Interviewer: The target is a bacterial DNA-binding transcriptional regulator of the ArsR family, with this sequence: MVTQQQSGAVFAAIADPTRRAILDLLRRQELRAGDLARHFPVSRPAIARHIGVLRRAGLLHERRQAQARLYSLDAAALASVDRWLAPYRLFWSARLSDLKRAIEADIDLSS

The starting minibinder is: NNGGGGDANLSPEEKAAKRARYRKIATAEADKLQAQALAALKKTYDAKIAKSSSKKSKKELRQEMKDVAVVIKWEVSPDLQDVLAVIN

Predicted starting complex, target first:
Amino acid sequence: MVTQQQSGAVFAAIADPTRRAILDLLRRQELRAGDLARHFPVSRPAIARHIGVLRRAGLLHERRQAQARLYSLDAAALASVDRWLAPYRLFWSARLSDLKRAIEADIDLSS
Amino acid sequence: NNGGGGDANLSPEEKAAKRARYRKIATAEADKLQAQALAALKKTYDAKIAKSSSKKSKKELRQEMKDVAVVIKWEVSPDLQDVLAVIN
């Protein structure tokens, strides 16, 4: 279960578009910081800072292999955040879905 | 009218105006629902802050609330865009 301190750090971490893209890449494979840096138009120190933020938020595992540090996702931490956020999503998710359905019924989409 | 023929007799200009009205309605509804979610968030954190025994804990809780608020705003946007995509 995500603690109160951990949830705040995770929310700050996932709000940033670059950090979300880093997480998406790590969903597919383990990568080194240098490998991550090649995918983004940002400096190597900027990638290192993003990794630090994600690691402090508990969203990454770090594994040593020979001389390299490999980073991967902590999927359980992300799932805990989703459960924590779920009560707030109830305010808009179903209501906007219902509105979408009502509009679809009133607009002629076939022509 | 729910039958899918609600605007069958409308001119192209009337259909465009109807769609423009729906975009305004959807945007306003999303803003309202976001504000309700943020108000619920504030109520939860005000209670946590009131129970906290230190200035440091209170500061950390206020920062956490701000971070969660950013994520809530960020998550409402794609749900609104799903509605707008139907209209466009």

Designer: All structures and outcomes here come from computation, with no affinity measured.

Interviewer: The first round is D79I. Binder D79, in helix 2, lies against target W92 and hydrogen-bonds to it. Should the swap improve, impair or maintain binding?

Designer: It likely impairs it, so the starting design remains the parent. Isoleucine touches target W92 and L96 but cannot form the hydrogen bond. This spot may suit a polar side chain better than extra hydrophobic surface.

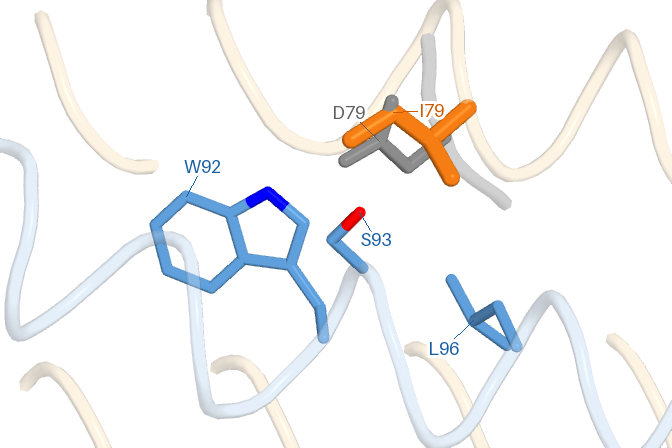
D79I beside target W92, S93 and L96, with the old side chain gray, the new one orange and target residues blue. In every panel, a dashed line is a polar contact in that particular model; a bond that most other predictions lack is treated as absent in the text.

Interviewer: Binder S77, also in helix 2, has no lasting contact with the target. Does S77K make the binder stickier?

Designer: Yes, it is predicted to be stickier, and it becomes the parent. The lysine makes no lasting contact either. Binder E64 gains a contact with target S7 and binder V71 loses one with target F11, which hardly explains the gain. Lysine favors helices more than serine does, so the benefit could be indirect.

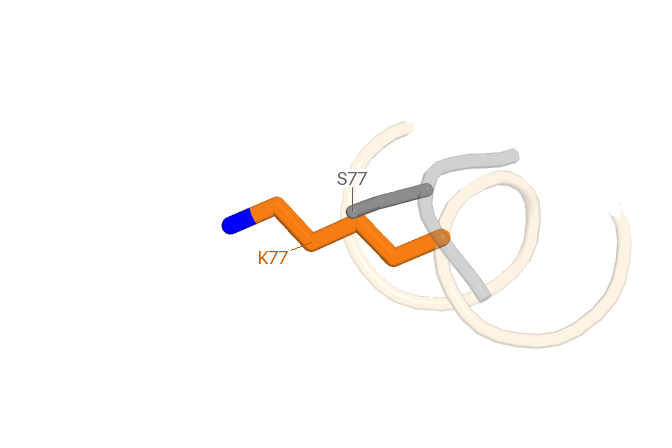
S77K, with no target residue near enough to draw.

Interviewer: Binder V83, farther along helix 2, rests against target L96 and K100. What does V83E do to affinity?

Designer: It sharply lowers predicted affinity, and we keep the parent. The binder can no longer be placed reliably, so I cannot describe new contacts. Although glutamate might seem a partner for lysine, valine probably covers the leucine and the hydrocarbon stem of the lysine, where burying a charge would be costly.

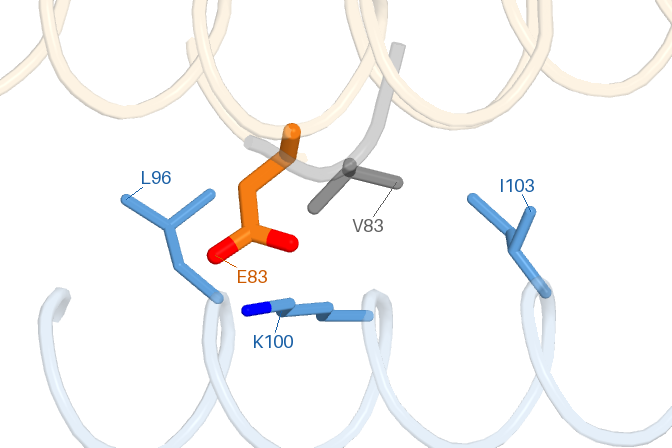
V83E with target L96, K100 and I103.

Interviewer: Binder W74, in helix 2, leans on target R20. Is W74H an upgrade or a downgrade?

Designer: A predicted upgrade, which joins S77K in the parent. Histidine keeps the contact with target R20 and adds a hydrogen bond, while binder V71 regains target F11. A smaller ring with a nitrogen that can accept a hydrogen bond plausibly suits arginine, though that bond does not persist in later models.

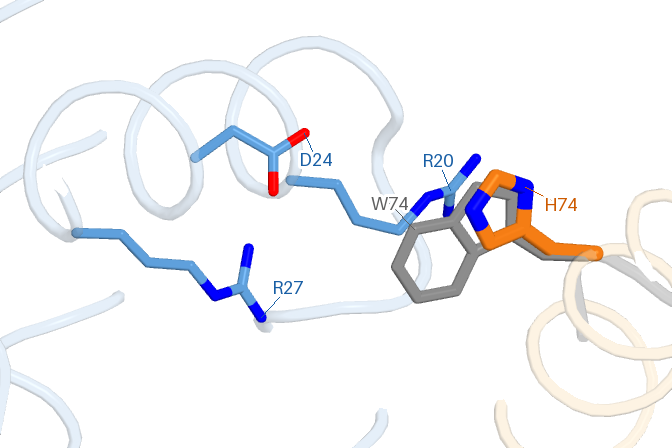
W74H with target R20, D24 and R27.

Interviewer: Binder L33, in helix 1, sits among target F91, W92, R95 and L96. Does L33M weaken or strengthen the association?

Designer: Neither, by the prediction, so leucine stays. Methionine reaches the same residues, as one might expect from a flexible hydrophobic side chain of similar size. A salt bridge appears between binder K15 and target D108, without evident benefit.

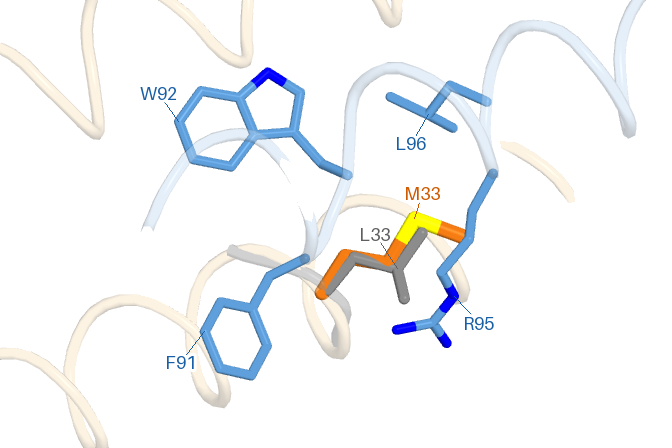
L33M with target F91, W92, R95 and L96.

Interviewer: L33G removes that same leucine side chain altogether. Is it an upgrade?

Designer: No, more of a predicted sidegrade, and the parent stands. Glycine only grazes target F91, W92 and R95. However, binder I25, E29 and A37 pick up contacts with target L99, R95 and Y88, respectively, which may compensate. A residue with many neighbors is not necessarily indispensable.

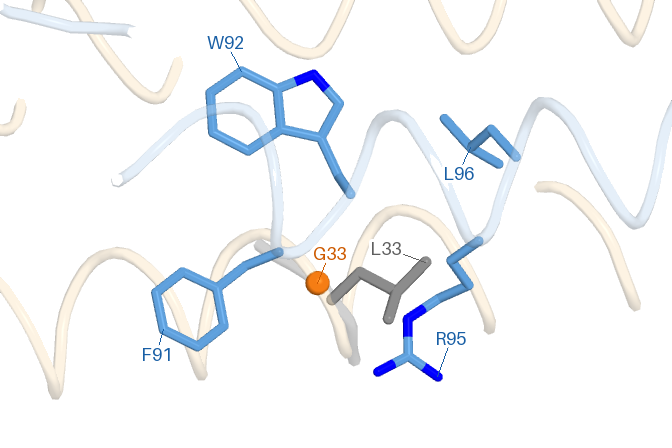
L33G with target F91, W92, R95 and L96.

Interviewer: Next come N1S, T44D and P78Q together. Binder N1, in the opening loop, and P78, in helix 2, lack steady target contacts, while T44 in helix 1 just brushes target Y88. What is your estimate for binding?

Designer: It likely improves, and all three swaps enter the parent. Binder D44 now lies against target Y88 and hydrogen-bonds to it, a natural pairing of carboxylate and tyrosine. Binder S1 and Q78 stay clear of the target, though removing proline could steady the helix. Binder D7 also leaves target I107 and D108, easing a like-charge encounter with the latter. No single swap can take the credit.

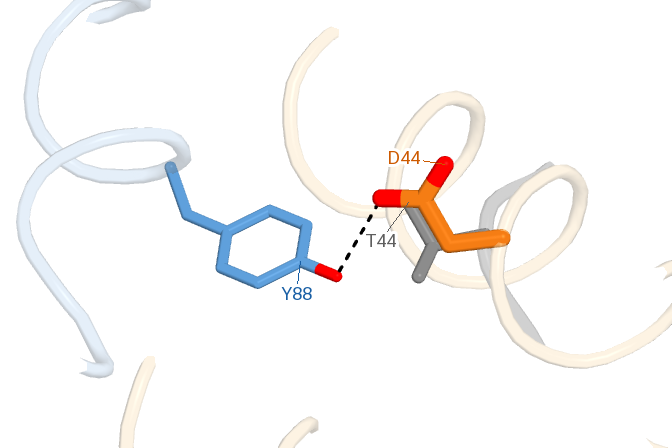
T44D beside target Y88.

Interviewer: Binder A37, in helix 1, nestles against target F91 and W92. Does A37L make the binder stickier?

Designer: No, the prediction is far less sticky, so alanine stays. Leucine touches target Y88 and W92, but it loses F91, as do binder Q36 and A40. Binder A30 also loses target L96. I infer that the larger side chain pushes the helix away from the aromatic surface.

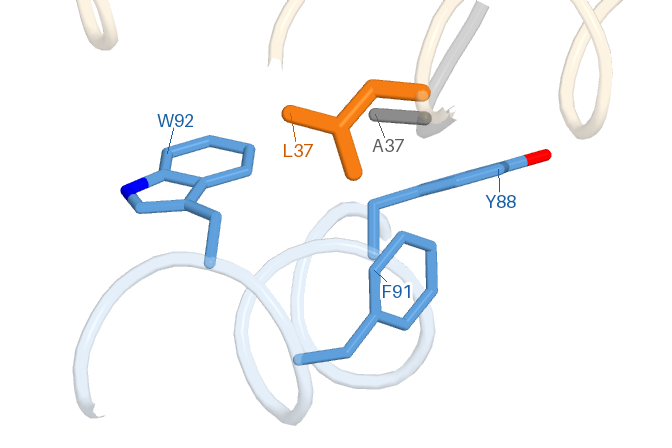
A37L with target Y88, F91 and W92.

Interviewer: Binder M65, in helix 2, has no consistent target partner. What does M65F do to affinity?

Designer: Nothing meaningful; predicted affinity holds steady and the parent is unchanged. The phenylalanine finds no partner either, so its ring apparently adds nothing to the interface. A distant hydrogen bond forms between the backbone of binder D7 and target S110, to no clear advantage.

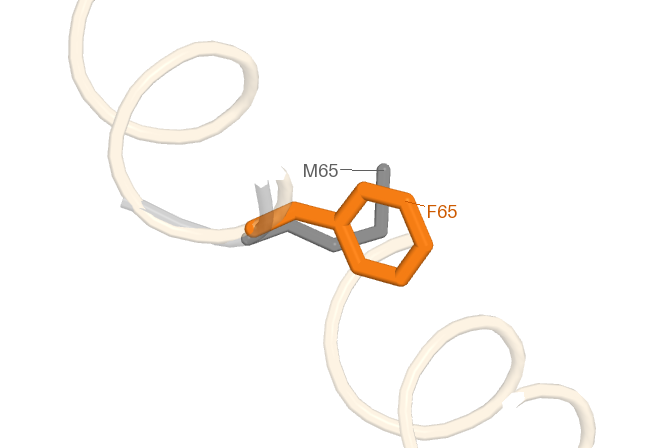
M65F, with no target residue within drawing distance.

Interviewer: Binder L41, in helix 1, contacts target Y88. Is L41Y an upgrade or a downgrade?

Designer: A downgrade in the prediction, so we retain leucine. Tyrosine still touches target Y88 and gains nothing new. The contacts do not explain the loss, although a rigid ring with a polar tip may fit here less comfortably.

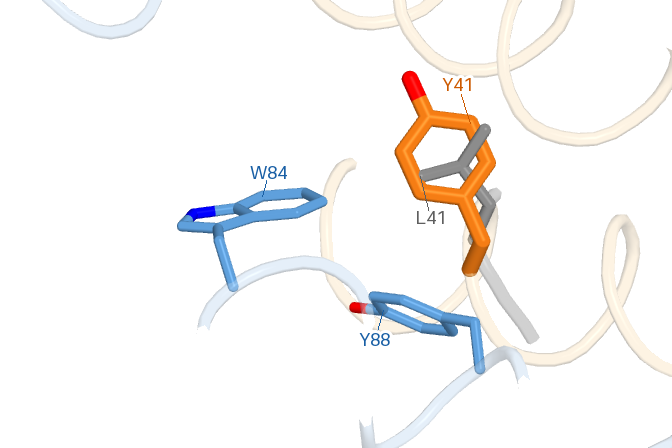
L41Y with target W84 and Y88.

Interviewer: Back to binder A37, against target F91 and W92. Does A37D weaken or strengthen the association?

Designer: It is predicted to weaken it greatly, and is dropped. Aspartate keeps only target W92, and binder Q36 and A40 again lose target F91. Both a hydrophobic and a charged replacement disturb the same contacts, suggesting that space is the main constraint. Burying a charge probably adds its own cost.

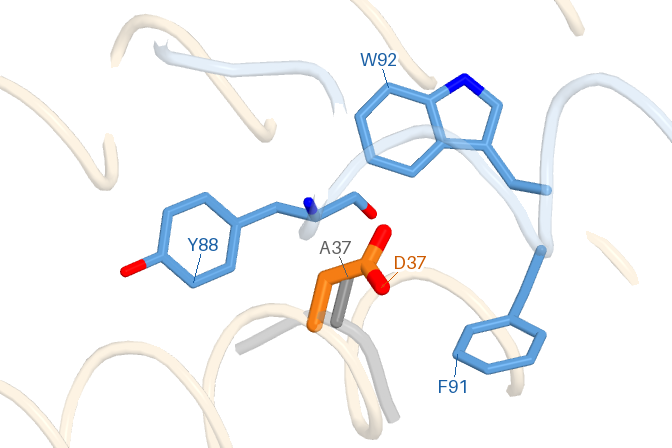
A37D with target Y88, F91 and W92.

Interviewer: Its neighbor, binder Q36, lies against target F91. Is Q36L an upgrade?

Designer: No, the prediction makes it a sidegrade, so glutamine remains. Leucine only skims target F91. This position seems to be at the rim of the patch, where a more hydrophobic side chain has little to bury.

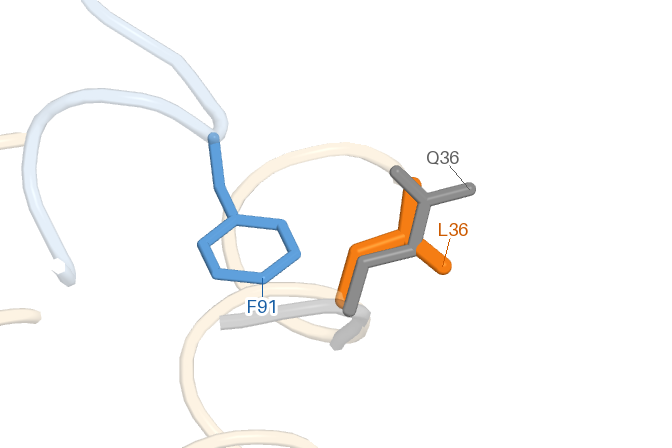
Q36L beside target F91.

Interviewer: Binder V76, in helix 2, touches target W92. Would V76P improve, impair or maintain binding?

Designer: It likely impairs it severely, and the parent stays. Proline still meets target W92, but over in helix 1, binder A30 loses target L96, and binder Q36 and A37 lose target F91. Proline lacks the backbone hydrogen that a helix uses for bonding, so it may distort helix 2 and shift how both helices sit.

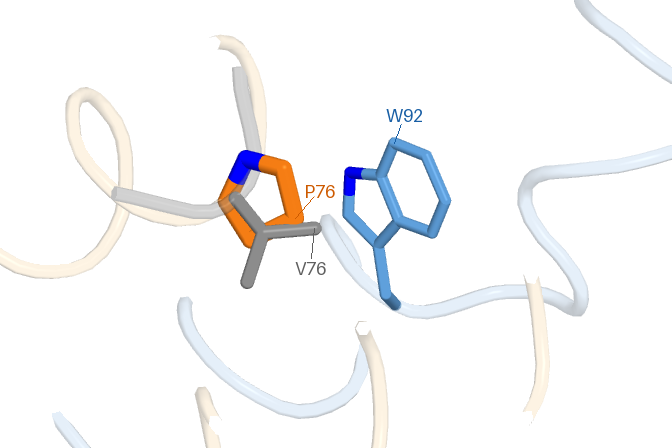
V76P beside target W92.

Interviewer: Now G4Q, V71L and I72V together. Binder G4, in the loop, grazes target D106. In helix 2, binder V71 contacts target I14, and binder I72 contacts target Y88 and W92. Is this variant stickier?

Designer: No, it is predicted to be less sticky, and none of the swaps is kept. Binder Q4 has no stable contact. Binder L71 reaches target F11 and L85 as well as I14, while the shorter V72 keeps target W92 but loses Y88. Crowding at 71 or a gap at 72 could be responsible, but this round cannot separate the swaps.

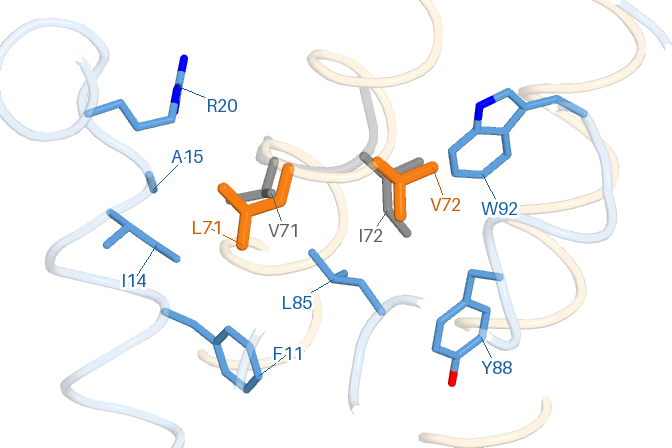
V71L and I72V with target F11, I14, A15, R20, L85, Y88 and W92.

Interviewer: Binder D67, in helix 2, sits against target F11, A12 and A15. What does D67E do to affinity?

Designer: It lowers predicted affinity, so aspartate stays. Glutamate keeps target F11 and A12 but loses A15. Since the charge is unchanged, the extra length is the likely problem against this close-lying, alanine-rich surface.

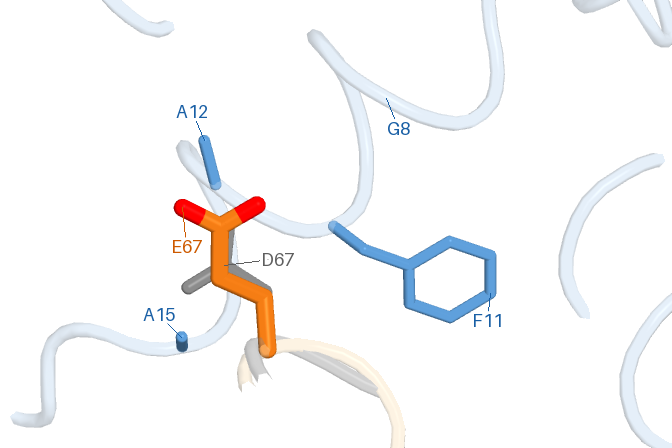
D67E with target G8, F11, A12 and A15.

Interviewer: Binder D7, in the loop, now only brushes target D106. Is D7E an upgrade or a downgrade?

Designer: Neither; it is a predicted sideways move and is not adopted. Glutamate puts its negative charge near that of target D106, with no clear penalty. The loop's contacts come and go between rounds, so it may be mobile enough to absorb the change.

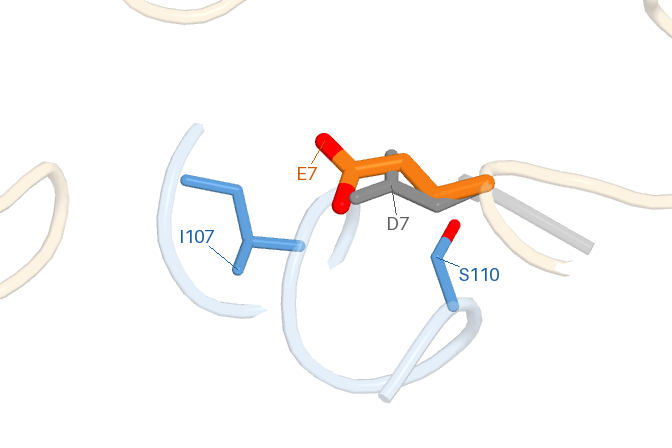
D7E with target I107 and S110.

Interviewer: Binder G4 also makes glancing contact with target D106. Does G4R weaken or strengthen the association?

Designer: It is expected to do neither, and glycine stays. Arginine could in principle pair with target D106, but like glutamine before it, it finds no steady partner. An opposite charge probably helps little unless something holds it in place.

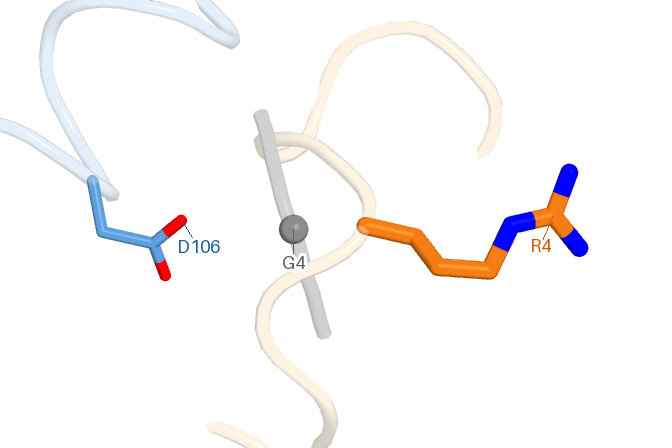
G4R near target D106.

Interviewer: Consider D67N, D79E and I87L, all in helix 2. Binder D67 contacts target F11, A12 and A15, binder D79 touches and hydrogen-bonds to target W92, and binder I87 meets target I103. Is the combination an upgrade?

Designer: No, it is a predicted sidegrade, so the parent holds. Binder N67 keeps the aspartate's contacts, consistent with length mattering more than charge there. Binder L87 still meets target I103. Binder E79 touches target W92 and S93 without the hydrogen bond, so that bond may be dispensable if the side chain stays polar. Opposing effects could also be cancelling.

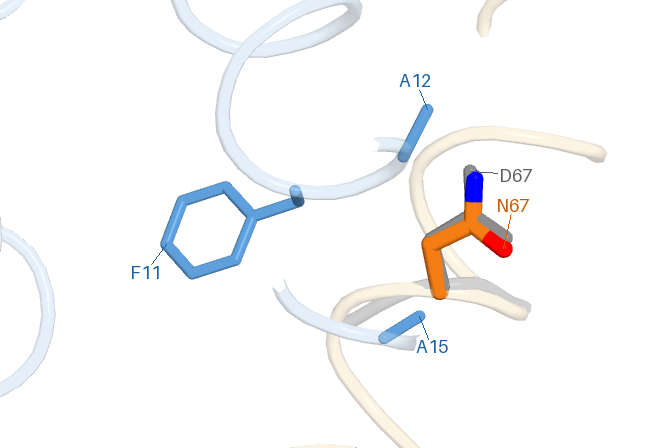
D67N with target F11, A12 and A15.

Interviewer: Which design comes out best overall?

Designer: The parent carrying N1S, T44D, W74H, S77K and P78Q. It is predicted to bind far better than the start, with a confidently modelled interface. Its sequence is: SNGGGGDANLSPEEKAAKRARYRKIATAEADKLQAQALAALKKDYDAKIAKSSSKKSKKELRQEMKDVAVVIKHEVKQDLQDVLAVIN

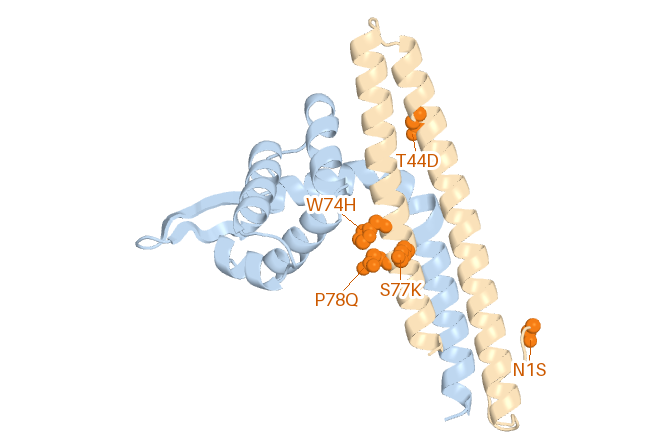
The final complex, with the target pale blue, the binder pale orange and side chains that differ from the start as orange spheres.

Interviewer: What does this target want from a binder?

Designer: The predictions favor two intact helices fitted closely to a largely hydrophobic surface. Around target Y88, F91 and W92, they favor a small alanine at binder 37, leucine at 41, and the existing aliphatic residues at 72 and 76. Binder V83 should stay nonpolar against target L96 and K100. At the other end, a short side chain at binder 67 suits target F11, A12 and A15.

Polar residues complete the modelled interface: binder H74 beside target R20, and D44 and D79 hydrogen-bonding to target Y88 and W92. Binder E75 pairs with target R89, and binder K18 and Y22 with target D106, though these three were never varied. Binder positions 4, 7, 33, 36 and 65 tolerate the single swaps tried, without gain. The predictions argue most strongly against a larger residue at binder 37, a negative charge at 83 and proline at 76, and also against tyrosine at 41, glutamate at 67 and isoleucine at 79.